Design review of a minibinder for a Brachyspira aalborgi ankyrin repeat protein

The target is an ankyrin repeat domain-containing protein from Brachyspira aalborgi, possibly a single domain of it. The binder is a helical miniprotein of 65 residues.

Target sequence: MSCAMDFREFNTNKGEIIIPNNKEELELMQACKNGDLEKVKSLVEANKYNNNILKKAKSIALSNLRLDVVSYIQKEMAKNDLDKILPKDDHTDLQ

Starting binder: EMSERERIIRMAEYFFEVMEEDIKNGADEESRQNFEQGFKKLEKLLKKQGLDDKFSERFKRIMSL

In silico complex, binder last:
Amino acid sequence: MSCAMDFREFNTNKGEIIIPNNKEELELMQACKNGDLEKVKSLVEANKYNNNILKKAKSIALSNLRLDVVSYIQKEMAKNDLDKILPKDDHTDLQ
Amino acid sequence: EMSERERIIRMAEYFFEVMEEDIKNGADEESRQNFEQGFKKLEKLLKKQGLDDKFSERFKRIMSL
């Protein structure tokens, strides 16, 4: 053992890995609020957000009239819905 | 080459397209509050173009679905 699990270390010594979920979700919400489409795309491509998180991100973008971000997030939510129908692995959507 | 007025109209049409779809599918209270917040911002843009009355009535109608 003694393998430094990224989550268990809670630090960045291991190749810039940061405590993942809450920070990356907050970063996504902030990018959506600011209308930073390129940042939103970068975050979504680097992370697998479920549709609960994406719905919240869409809602924030919409409340700030970031309609290009809304359009992008809707496409990603639709891709996730198709993956739920097609893939055999597991469902990471709603409870 | 699209004028500012046409861009604002297209923004409004897309906003209502997303809003109407979500309302028809049972939008929760958070989504409805975000539609209201977004429309307040959109209304400012629409008012500059003299279009706010038309879209305000449409907003109220869709929120009543």

The site is a mostly helical stretch of the target from Lys55 to Met77. Lys55, Lys56 and Lys58 make one end positively charged, while Leu62, Leu65, Leu67 and Val70 offer a hydrophobic surface among polar neighbours. The binder meets it with its first two helices.

All structures and outcomes here are computed, with each verdict resting on a predicted interface and none on an experiment. Each variant is made from and compared with the reference, the best design up to that point.

1. Binder Lys41 to Tyr replaces a helix 2 lysine that hydrogen bonds to the backbone of target Ser63 and lies against Asn64 and Leu65. Predicted binding is weaker. The tyrosine touches the same residues but makes no hydrogen bond, which probably accounts for the loss.

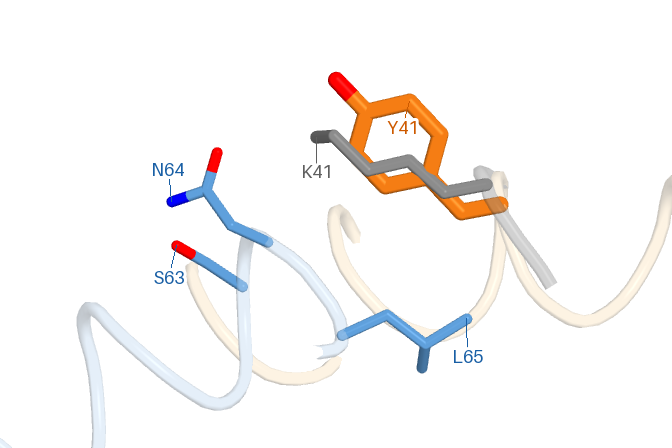
Lys41 to Tyr, with the old side chain in gray, the new one in orange and target Ser63, Asn64 and Leu65 in blue. The close-ups each come from a single predicted structure, whose polar contacts are dashed; only those that persist from model to model count as bonds in the text.

2. Binder Val18 to Ile enlarges a helix 1 side chain that rests on target Val70 and Gln74. Computed binding goes down. The isoleucine keeps Val70 but trades Gln74 for Leu67, and binder Lys41 loses contact with target Asn64. The extra bulk may shift how the binder sits.

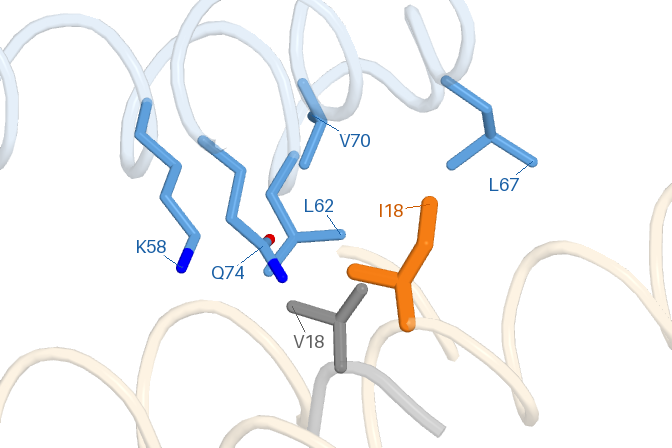
Val18 to Ile, with target Lys58, Leu62, Leu67, Val70 and Gln74.

3. Binder Leu42 to Tyr changes a helix 2 residue in contact with target Leu65. Predicted affinity is far lower, and the binder can no longer be placed reliably. A long, polar-tipped ring is probably a poor fit where two leucines met.

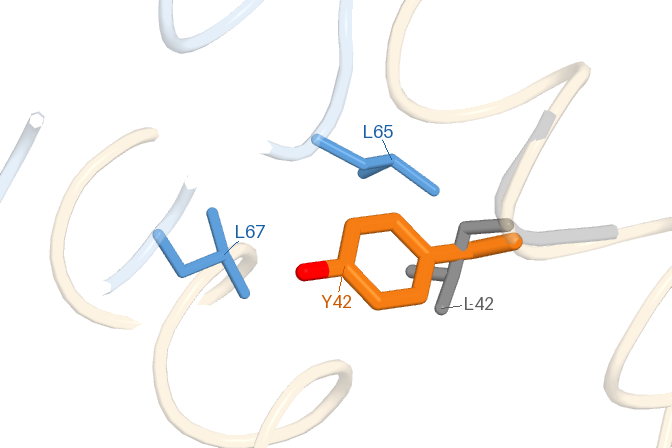
Leu42 to Tyr, overlaid on the reference pose, with target Leu65 and Leu67.

4. Binder Ser31 to Glu alters a helix 2 residue that only grazes target Ser59. The substitution is predicted to stabilize the complex, and this variant becomes the reference. The glutamate lies along target Lys55 and forms a salt bridge with it, so both its reach and its charge appear to suit the basic end of the site.

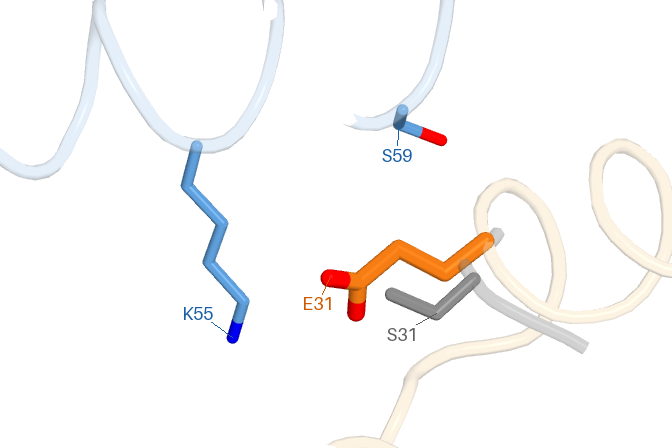
Ser31 to Glu, with target Lys55 and Ser59.

5. Binder Tyr14 to Met removes a helix 1 ring that covers target Leu67, Val70 and Ser71. The result is weaker predicted binding. Methionine retains only Leu67, which binder Phe15 now also touches. A flexible chain seems unable to cover this patch as a broad ring does.

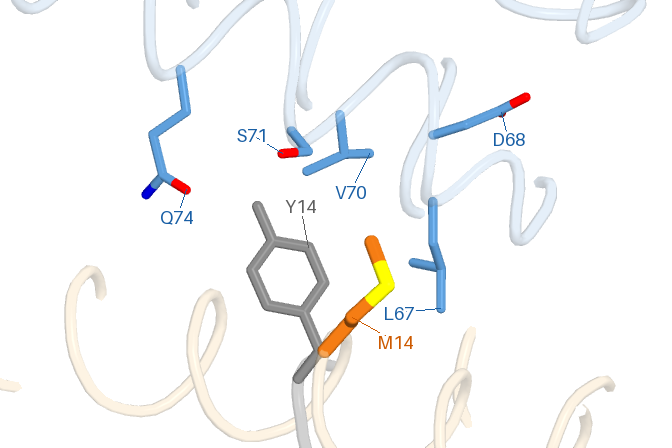
Tyr14 to Met, with target Leu67, Asp68, Val70, Ser71 and Gln74.

6. Binder Glu31 to Val replaces the salt-bridge partner of target Lys55. Computed binding drops. Valine contacts target Ser59 and leaves Lys55 behind, supporting the idea that the charge pair is what makes this position useful.

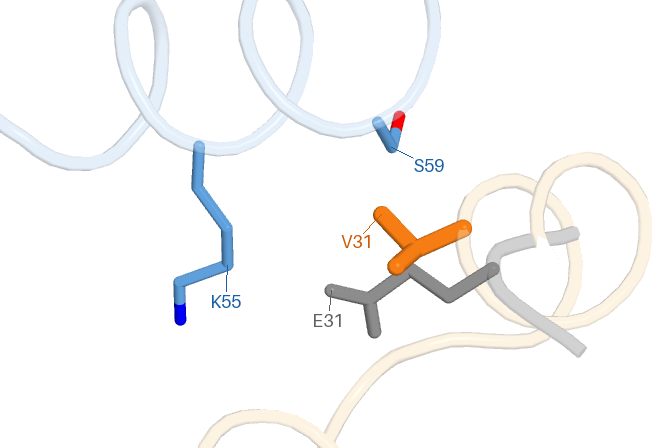
Glu31 to Val, with target Lys55 and Ser59.

7. Binder Gln37 to Thr shortens a helix 2 side chain in marginal contact with target Ser63. Predicted affinity is about the same, and the reference keeps Gln37. Threonine sits more fully against Ser63, but that contact apparently adds little.

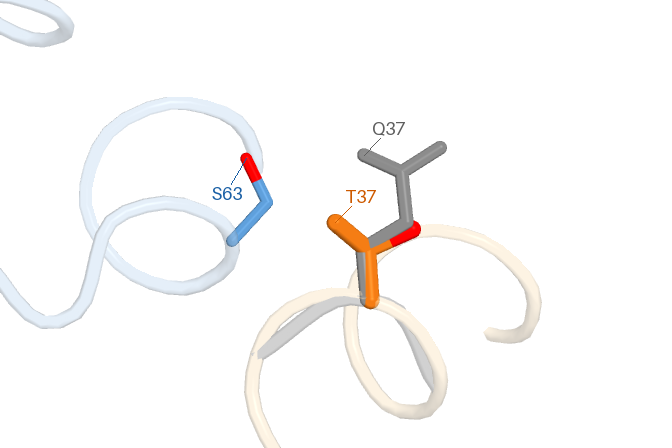
Gln37 to Thr, with the reference binder overlaid on the variant's pose beside target Ser63.

8. Binder Gly38 to Glu adds a side chain where helix 2 skims target Leu62, Ser63 and Leu65. This is predicted to destabilize the complex greatly, and no dependable binding geometry emerges. Glycine probably lets the helix approach closely, whereas glutamate would push bulk and charge against the leucines.

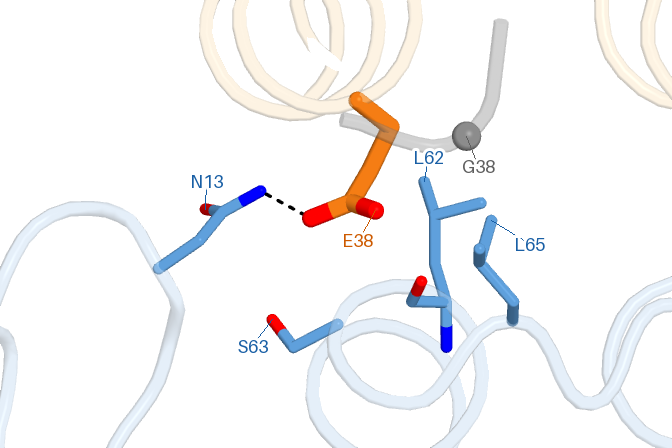
Gly38 to Glu, with target Asn13, Leu62, Ser63 and Leu65.

9. Binder Tyr14 to Phe, Gly38 to Tyr and Lys41 to Trp come together. In the reference, Tyr14 covers target Leu67, Val70 and Ser71, Gly38 skims Leu62, Ser63 and Leu65, and Lys41 hydrogen bonds to the Ser63 backbone. Predicted binding is much weaker, with the binder's position left uncertain. Crowding at 38 and a lost hydrogen bond at 41 would fit variants 8 and 1, though the effects cannot be separated.

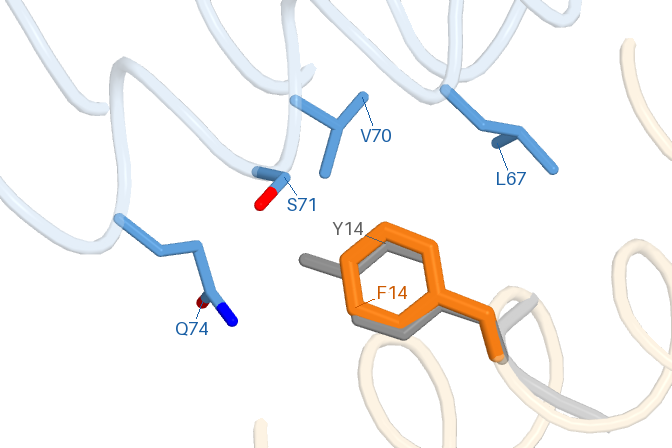
Tyr14 to Phe, overlaid on the reference pose, with target Leu67, Val70, Ser71 and Gln74.

10. This variant combines binder Asp22 to Trp, Gln37 to Asn and Lys41 to Tyr. Asp22, on helix 1, forms a salt bridge with target Lys58, while Gln37 brushes Ser63 and Lys41 bonds to its backbone. Computed binding falls sharply, and the new contacts cannot be assigned. Tyr41 is already unfavorable alone, and losing the salt bridge may add to the cost.

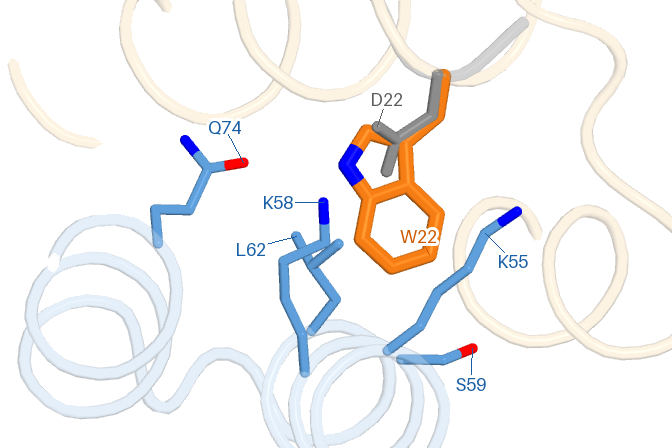
Asp22 to Trp, overlaid on the reference pose, with target Lys55, Lys58, Ser59, Leu62 and Gln74.

11. Binder Glu31 to Arg, Phe35 to Met and Gly38 to Asp all fall on helix 2. Glu31 pairs with target Lys55, Phe35 rests on Leu62, and Gly38 lies near Leu62, Ser63 and Leu65. Predicted affinity is much lower, and the modelled arrangement is unreliable. Arginine may repel Lys55 and aspartate may repeat the trouble of glutamate at 38, but no single cause is isolated.

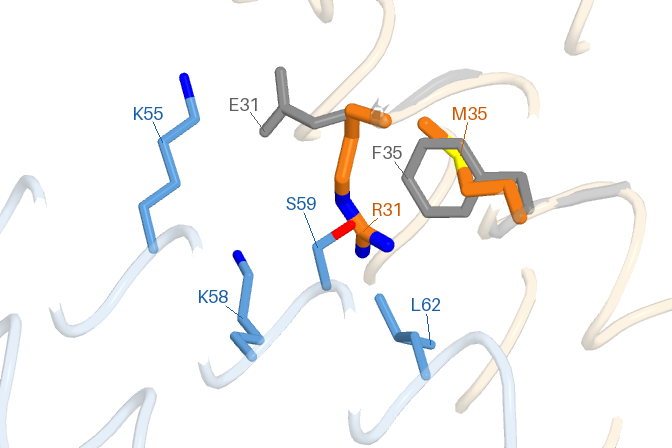
Glu31 to Arg and Phe35 to Met, overlaid on the reference pose, with target Lys55, Lys58, Ser59 and Leu62.

12. Binder Tyr14 to Arg, Asp22 to Lys and Leu45 to Ala change, respectively, the ring over target Leu67, Val70 and Ser71, the partner of Lys58, and a light helix 2 contact with Leu65. Together they are predicted to destabilize the complex severely. With no trustworthy placement to inspect, plausible causes are a charge on the hydrophobic patch and a lysine facing a lysine.

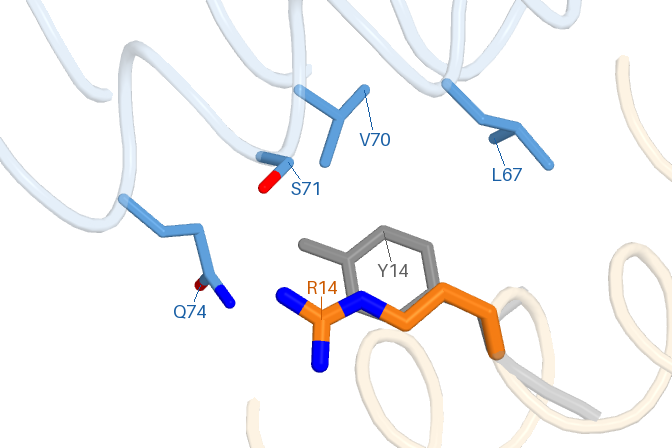
Tyr14 to Arg, overlaid on the reference pose, with target Leu67, Val70, Ser71 and Gln74.

13. Binder Asp22 to Glu, Gln37 to Arg and Leu42 to Tyr alter the salt bridge to target Lys58, the faint contact with Ser63 and the packing against Leu65. Predicted binding is far weaker, and the binder finds no convincing position. Tyr42 causes a large loss alone in variant 3, so little can be inferred about the other two substitutions.

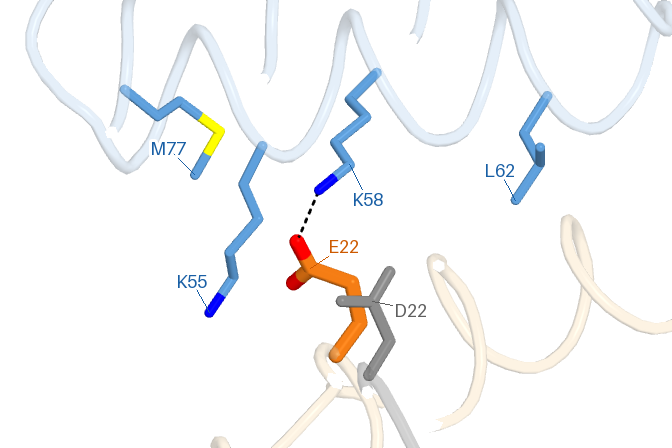
Asp22 to Glu, with target Lys55, Lys58, Leu62 and Met77.

14. Binder Met11 to Tyr replaces a helix 1 residue that leans on target Leu67. Computed binding goes down steeply. The tyrosine keeps Leu67, touches Leu65 and hydrogen bonds to its backbone. Meanwhile binder Phe15 gains target Leu67, and binder Tyr14 loses target Val70. The ring may displace helix 1, but the contacts do not explain so large a loss.

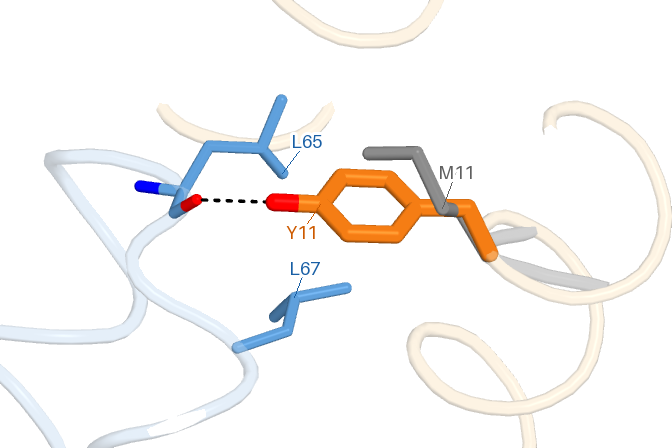
Met11 to Tyr, with the reference binder overlaid on the variant's pose beside target Leu65 and Leu67.

15. Binder Val18 to Ala trims a side chain that, in the current reference, touches target Lys58, Leu62, Val70 and Gln74. Predicted affinity is higher, and Ala18 joins Glu31 in the reference. The alanine keeps Leu62, and its backbone hydrogen bonds to Lys58. Binder Tyr14 gains a hydrogen bond to target Gln74, and binder Asp22 settles against Lys55 and Lys58. A smaller residue probably lets helix 1 sit closer, consistent with the loss seen for isoleucine.

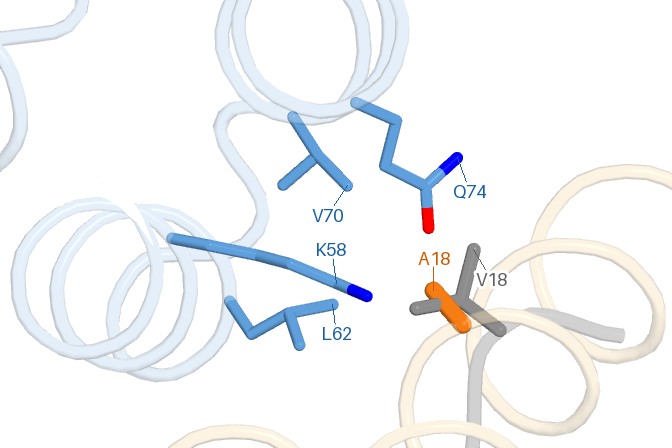
Val18 to Ala, with target Lys58, Leu62, Val70 and Gln74.

16. Binder Tyr14 to Phe, Phe16 to Leu and Gln37 to Thr are made together. Tyr14 covers target Leu67, Val70 and Ser71 and hydrogen bonds to Gln74, Phe16 has no consistent target contact, and Gln37 brushes Ser63. Predicted binding is stronger, and all three are kept. Phe14 preserves the ring's packing without the hydrogen bond, Thr37 rests on Ser63, and binder Lys41 exchanges its packing against target Asn64 for a hydrogen bond. That bond may help, but no single substitution can be credited, and Thr37 alone is neutral in variant 7.

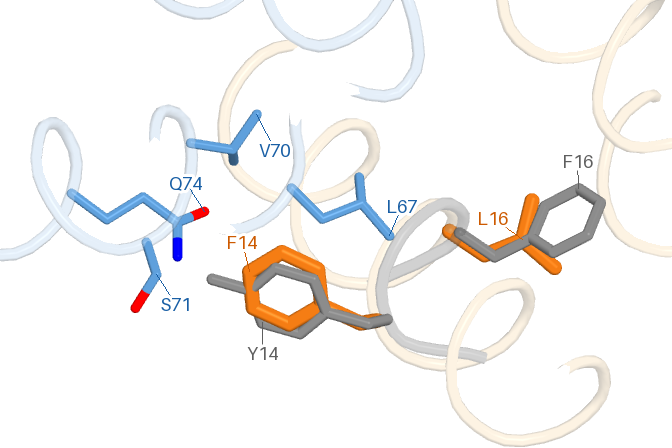
Tyr14 to Phe and Phe16 to Leu, with target Leu67, Val70, Ser71 and Gln74.

Variant 16 is the best design overall, with far stronger predicted binding than the start. It carries Tyr14 to Phe, Phe16 to Leu, Val18 to Ala, Ser31 to Glu and Gln37 to Thr, and its interface is modelled with confidence.

Final binder: EMSERERIIRMAEFFLEAMEEDIKNGADEEERQNFETGFKKLEKLLKKQGLDDKFSERFKRIMSL

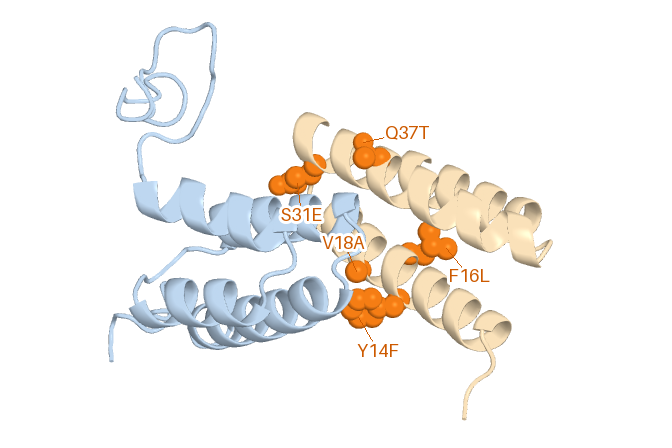
The final complex, with the target in pale blue, the binder in pale orange and side chains that differ from the start as orange spheres.

The predictions favor a binder that meets the target's lysines with acidic side chains: Glu31 for Lys55 and Asp22 for Lys58. Binder Asp28 and Glu30 also pair with target Lys56 in the final model, though neither is varied. Over the hydrophobic surface, the predictions favor an aromatic ring at binder position 14, with Met11 on target Leu67 and Leu42 on target Leu65. Binder Phe15 and Phe35 cover target Leu62. On the polar side, binder Lys41 hydrogen bonds to target Ser63 and Asn64, and the untested Asn34 to Ser59.

Where the helices come close to the target, small residues are favored, with alanine at binder position 18 and glycine at 38. The substitutions to avoid are added bulk at those two positions, tyrosine at 11, 41 or 42, and removal of the ring at 14 or the acid at 31. Positive charges facing the lysines also look unfavorable, although that evidence comes only from combined substitutions.